# Side-chain swaps in a nanobody against dihydroneopterin aldolase

The binder covers a surface of helices and adjoining loops on dihydroneopterin aldolase from Verrucomicrobium. The sequence used may be one domain of the enzyme. Nothing here is measured in a laboratory: every structure and every outcome is a computed prediction.

Target sequence: MIMIHPDQIQIVGLDLPVRIGVPEEERENWQVLSADITMEMARGFDTMTDELSCTLDYSVAANQARDLAAGRPRLLLETLAAELVAYFLEDDRVDCVEVTLRKRILPGTNHVAVKMRRSKRVA

Starting nanobody: QVQLVETGGGLVQAGGSLRLSCAASGSTSSLKSMGWFRQAPGKEREFVATISLRFDLTYYADSVKGRFTISRDNGKNMVYLQMHSLKPEDTAIYYCAAAGRLATKNESEYDYWGQGTQVTVSS

Numbering is sequential along each chain, not by an antibody scheme. Each step alters the binder and is compared with the working design, the best so far.

## 1. Arg54Gln

Arg54Gln is predicted to be a large setback. In CDR2, binder Arg54 lies against target Glu90 and forms a salt bridge with it. Glutamine keeps the contact but not the charge pairing, which suggests that positive charge is valuable here. Arg54 stays.

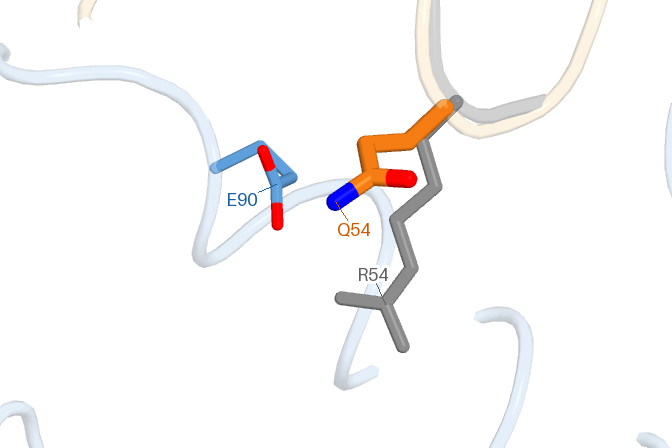
Arg54Gln beside target Glu90, with the old side chain gray, the new one orange and target residues blue. The close-ups each come from a single predicted structure, whose polar contacts are dashed; the text goes by what most predictions agree on, which may be fewer bonds.

## 2. Ser52Gly

The Ser52Gly variant is a weaker predicted binder than the working design. Binder Ser52, in CDR2, only grazes target Tyr87, and glycine makes no steady contact. Binder Lys32 also loses its salt bridge to target Glu90, and binder Leu102 loses contact with that glutamate. A side chain at position 52 may help hold the surrounding loops in place. The swap is dropped.

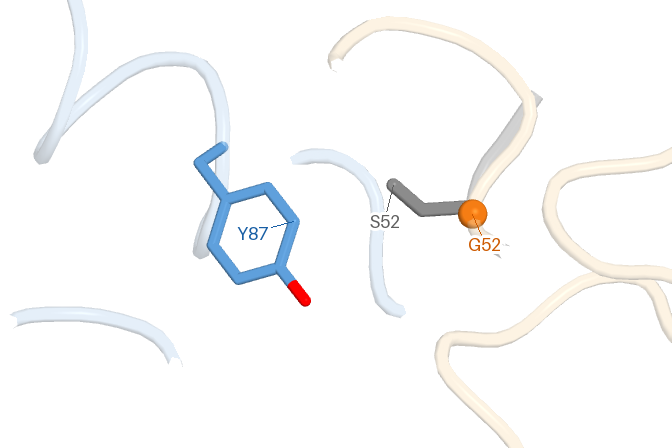
Ser52Gly near target Tyr87.

## 3. Leu57Ile

For Leu57Ile, the computed effect on binding is neutral. At this CDR2 position, both side chains rest against target Gln64, Asp67, Leu68 and Tyr87. The patch apparently accepts either branching pattern in a hydrophobic residue of this size. Leucine is retained.

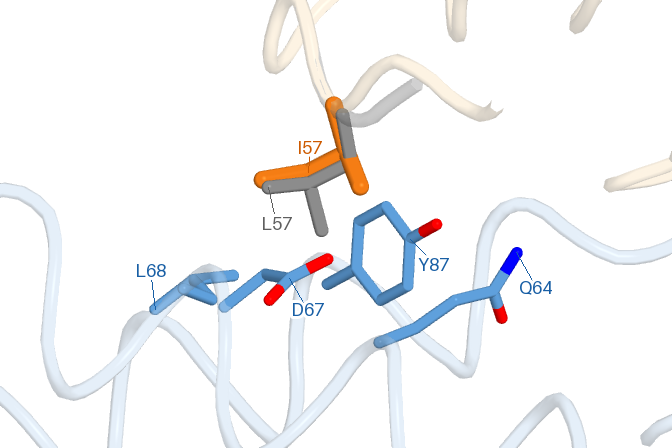
Leu57Ile with target Gln64, Asp67, Leu68 and Tyr87.

## 4. Ser108Arg

In the model, Ser108Arg looks like a wash. The CDR3 serine brushes target Ser53, whereas arginine packs against it and forms a salt bridge with target Glu51. Binder Asn106 also gains contact with Ser53. The added contacts do not explain the flat result, and the swap is not kept.

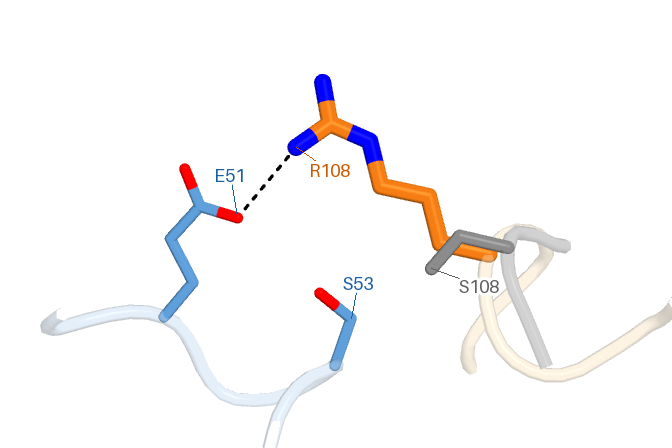
Ser108Arg with target Glu51 and Ser53.

## 5. Leu102Trp

Leu102Trp is a major predicted setback. Binder Leu102, in CDR3, sits against target Tyr87, Glu90 and Asp91, with a backbone hydrogen bond to Asp91. The tryptophan variant cannot be placed reliably on the target. Its broad, rigid ring may fit poorly where the target's helix gives way to a loop. Leucine stays.

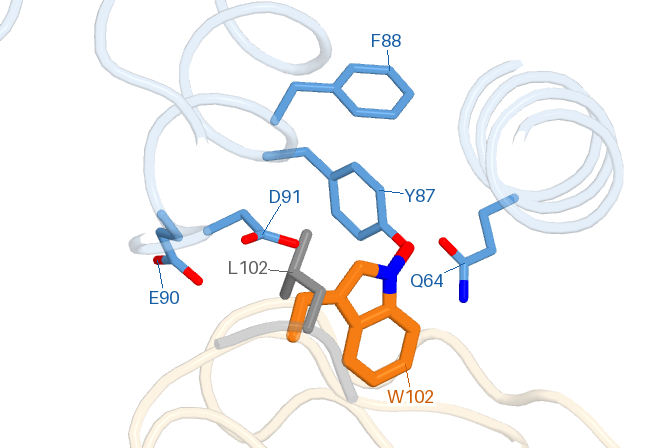
Leu102Trp among target Gln64, Tyr87, Phe88, Glu90 and Asp91.

## 6. Lys105Tyr

Set against the working design, Lys105Tyr is predicted to bind more strongly. This CDR3 position gives up a salt bridge with target Asp57 and packs on target Val60 instead. Binder Tyr59 gains contact with target Gln64 and Asp67, including a hydrogen bond to the latter, while binder Leu102 loses contact with target Glu90.

Covering a hydrophobic valine, together with the new Tyr59 contacts, plausibly outweighs the lost ion pair. Tyr105 joins the working design.

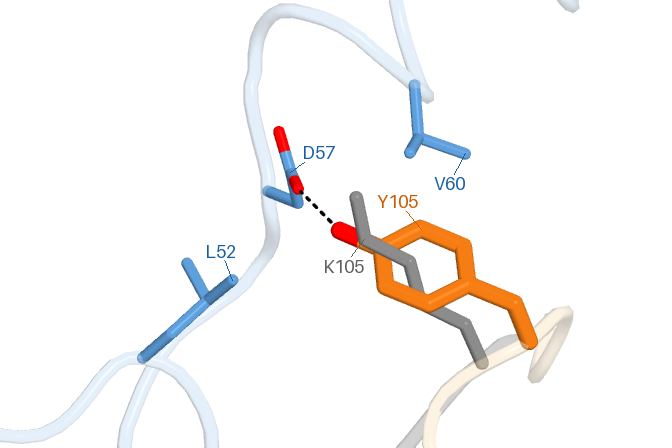
Lys105Tyr with target Leu52, Asp57 and Val60.

## 7. Arg54Lys + Leu102Tyr + Asn106Asp

For Arg54Lys + Leu102Tyr + Asn106Asp, the computed effect is strongly unfavorable. Beforehand, binder Arg54 pairs with target Glu90, Leu102 contacts target Tyr87, Phe88 and Asp91, and Asn106 skims target Leu52 and Ser53. The variant has no dependable binding arrangement.

An aromatic ring at 102 echoes step 5, but the three swaps cannot be separated. None is kept.

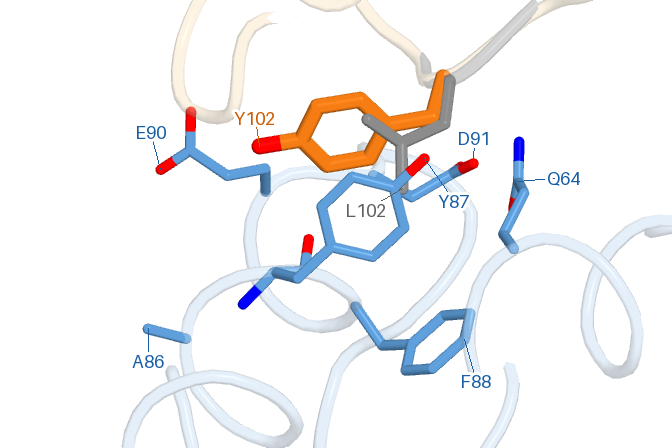
Leu102Tyr, overlaid on the earlier design's pose, near target Tyr87, Phe88, Glu90 and Asp91.

## 8. Phe55Ile

Modelled on the working design, Phe55Ile looks like a severe downgrade. The CDR2 phenylalanine lies across target Ala86, Tyr87 and Glu90. Isoleucine reaches target Leu68 and Tyr87 but loses the other two. A flat ring probably covers this helical surface better than a smaller, branched side chain, so Phe55 stays.

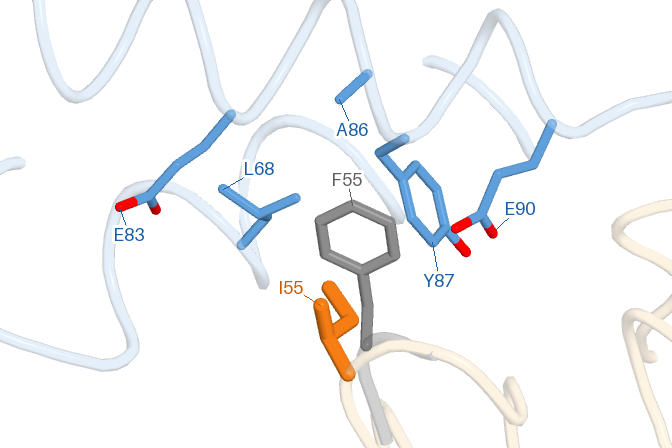
Phe55Ile with target Leu68, Glu83, Ala86, Tyr87 and Glu90.

## 9. Asn106Ser

Asn106Ser is predicted to be a neutral change. The CDR3 asparagine is only in marginal contact with target Leu52 and Ser53, and serine has no steady partner. Little seems to be at stake here, and Asn106 remains.

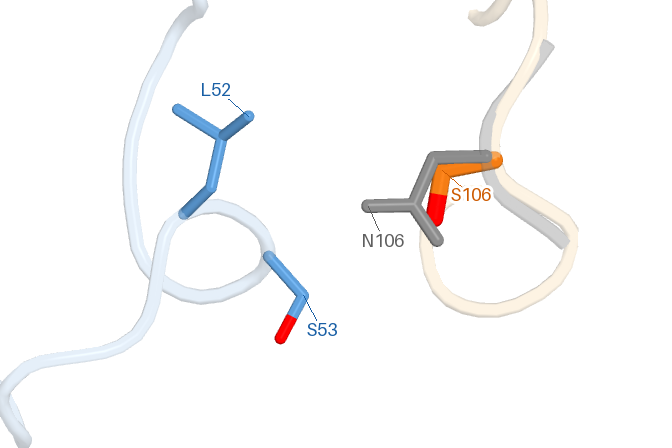
Asn106Ser near target Leu52 and Ser53.

## 10. Lys32Val + Leu57Asp + Leu102Ala

The Lys32Val + Leu57Asp + Leu102Ala variant is a far weaker predicted binder. In the working design, Lys32 in CDR1 touches target Glu90, Leu57 covers the patch around target Leu68, and Leu102 meets target Tyr87, Phe88 and Asp91. The model finds no convincing placement for the variant.

Aspartate at binder position 57 would bring negative charge near target Asp67, and the other swaps shorten contacting side chains. Any of these could contribute, and all are discarded.

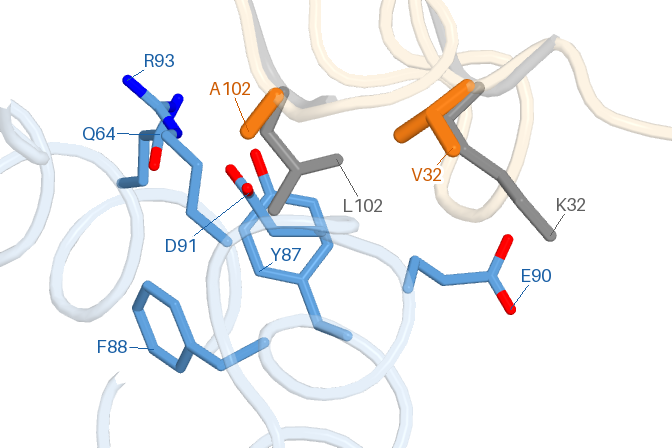
Leu102Ala and Lys32Val, overlaid on the earlier design's pose, near target Tyr87, Phe88, Glu90 and Asp91.

## 11. Leu102Arg

For Leu102Arg, the computed effect on binding is favorable. Arginine keeps leucine's packing against target Tyr87, Phe88 and Asp91. It adds a salt bridge with Asp91, hydrogen bonds to target Gln64 and Tyr87, and contact with target Glu90 that includes a hydrogen bond between backbones. It also comes close to the like charge of target Arg93.

Elsewhere, binder Phe55, Tyr59 and Tyr105 gain contact with target Glu83, Val60 and Leu52, respectively. Binder Arg54 and Phe55 lose their packing on Glu90, and the Arg54 salt bridge goes too.

Given the tryptophan result, the site seems to suit a flexible chain that packs along its length and ends in a positive, hydrogen-bonding group. Arg102 is carried forward.

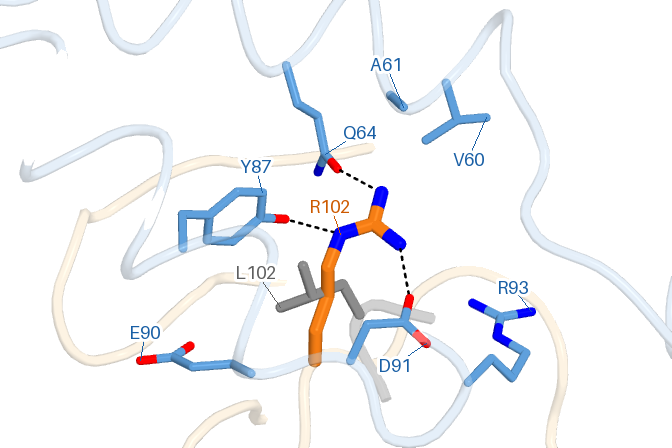
Leu102Arg with target Gln64, Tyr87, Glu90, Asp91 and Arg93.

## 12. Asn106Ser

Modelled with Arg102 in place, Asn106Ser looks like an even trade. Asparagine's faint contact with target Ser53 disappears at no evident cost, consistent with step 9. The working design is unchanged.

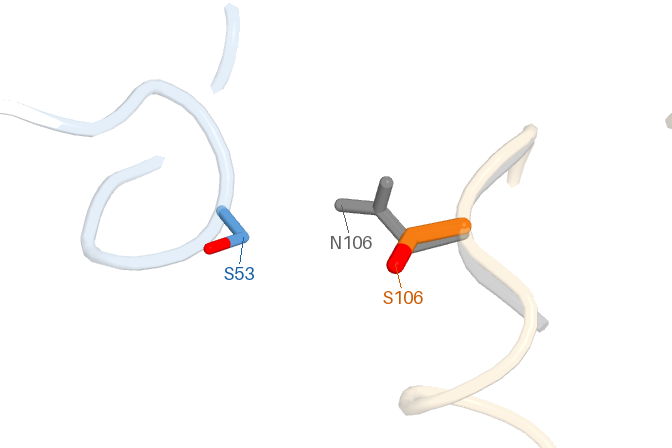
Asn106Ser near target Ser53.

## 13. Ser52Asn + Thr104Leu + Glu109Asp

Ser52Asn + Thr104Leu + Glu109Asp is a predicted improvement. Where binder Ser52 grazes target Tyr87 and Glu90, asparagine packs on the tyrosine and hydrogen-bonds to the glutamate. In CDR3, Thr104 only brushes target Val60 and Gln64, while leucine settles against Val60. Asp109 preserves the salt bridge to target Arg93, and binder Arg102 is no longer close to that positive charge.

A longer polar group, better hydrophobic packing and less repulsion could each help, but no single swap can be credited. All three are adopted.

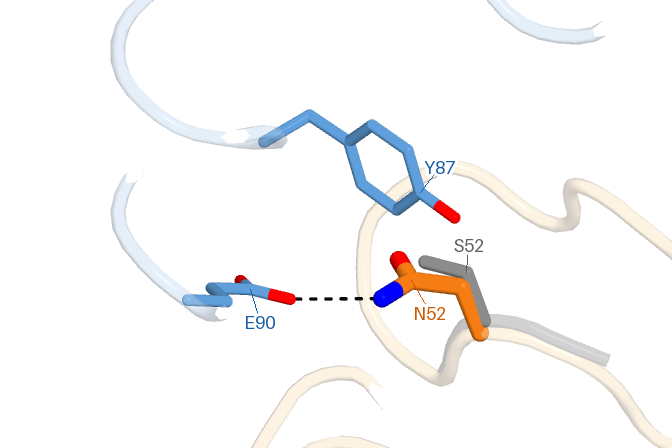
Ser52Asn with target Tyr87 and Glu90.

## 14. Leu57Ser + Leu104Ile + Asp109Tyr

The Leu57Ser + Leu104Ile + Asp109Tyr variant is expected to bind much more weakly, and it adopts a different pose. Binder position 57 trades packing on target Asp67, Leu68 and Tyr87 for a hydrogen bond to target Glu90. Position 104 moves from target Val60 to Tyr87. Position 109 exchanges its salt bridge with target Arg93 for a hydrogen bond to Asp67.

Losing a hydrophobic contact and a charge pair together may undermine the earlier arrangement, though the individual effects are unknown. The set is rejected.

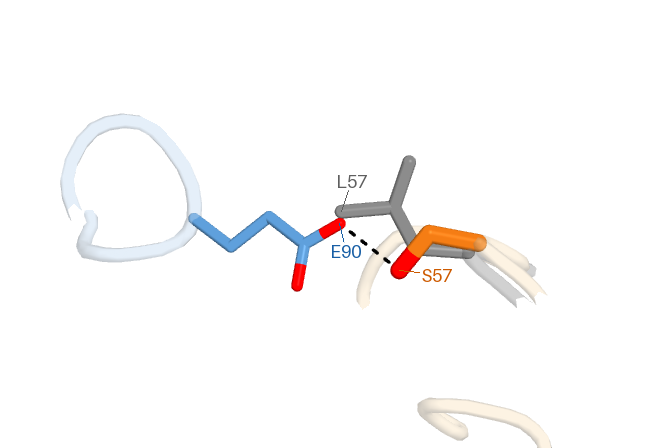
Leu57Ser near target Glu90, with the old binder overlaid on the new pose.

## 15. Arg54Glu

For Arg54Glu, the computed effect is sharply unfavorable. Binder Arg54 now makes only glancing contact with target Ala86 and Glu90, yet the glutamate variant has no reliable pose. Repulsion from Glu90 is a likely reason. Together with step 1, this suggests that charge matters here even when direct contact is light. Arg54 is kept.

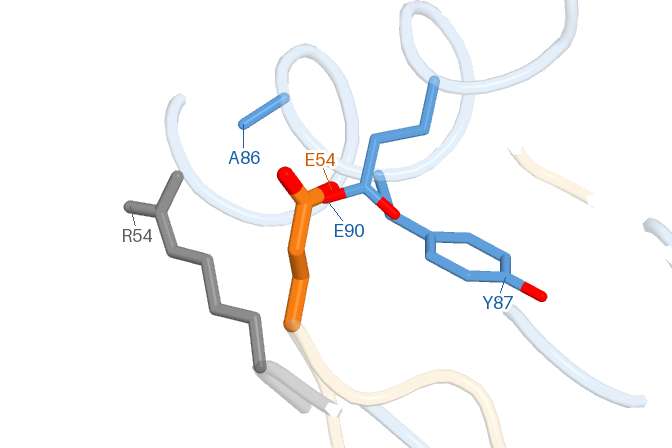
Arg54Glu, overlaid on the earlier design's pose, near target Ala86, Tyr87 and Glu90.

## What the predictions favor

The best design comes from step 13 and carries Ser52Asn + Leu102Arg + Thr104Leu + Lys105Tyr + Glu109Asp. It is predicted to bind far better than the starting nanobody, with a confidently modelled interface.

Final nanobody: QVQLVETGGGLVQAGGSLRLSCAASGSTSSLKSMGWFRQAPGKEREFVATINLRFDLTYYADSVKGRFTISRDNGKNMVYLQMHSLKPEDTAIYYCAAAGRRALYNESDYDYWGQGTQVTVSS

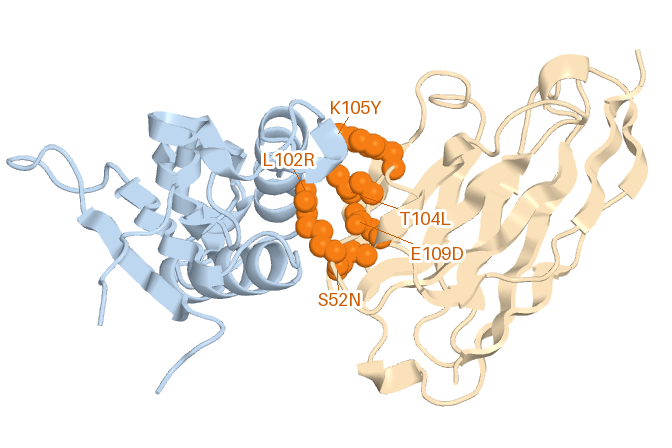
The final complex, with the target pale blue, the binder pale orange and side chains that differ from the start as orange spheres.

Around target Leu68, Ala86 and Tyr87, the predictions favor hydrophobic cover: an aromatic ring at binder position 55 and leucine or isoleucine at 57. Toward target Leu52, Asp57 and Val60, they favor tyrosine at 105, which in the final model hydrogen-bonds to Asp57. Binder Tyr59 and Leu104 cover Val60.

Along target Glu90, Asp91 and Asp92, they favor positive side chains, above all arginine at binder positions 54 and 102. Binder Arg101 pairs with Asp92, and an acidic residue at 109 pairs with target Arg93. Binder Asn52 supplies a hydrogen bond to Glu90, although its benefit, like that of Leu104 and Asp109, is seen only in combination. The swaps tried alone at 106 and 108 make little difference.

The predictions argue against glycine at binder position 52, glutamine or glutamate at 54, isoleucine at 55 and tryptophan at 102. Small polar residues at 57 also look risky, though they are tested only alongside other swaps.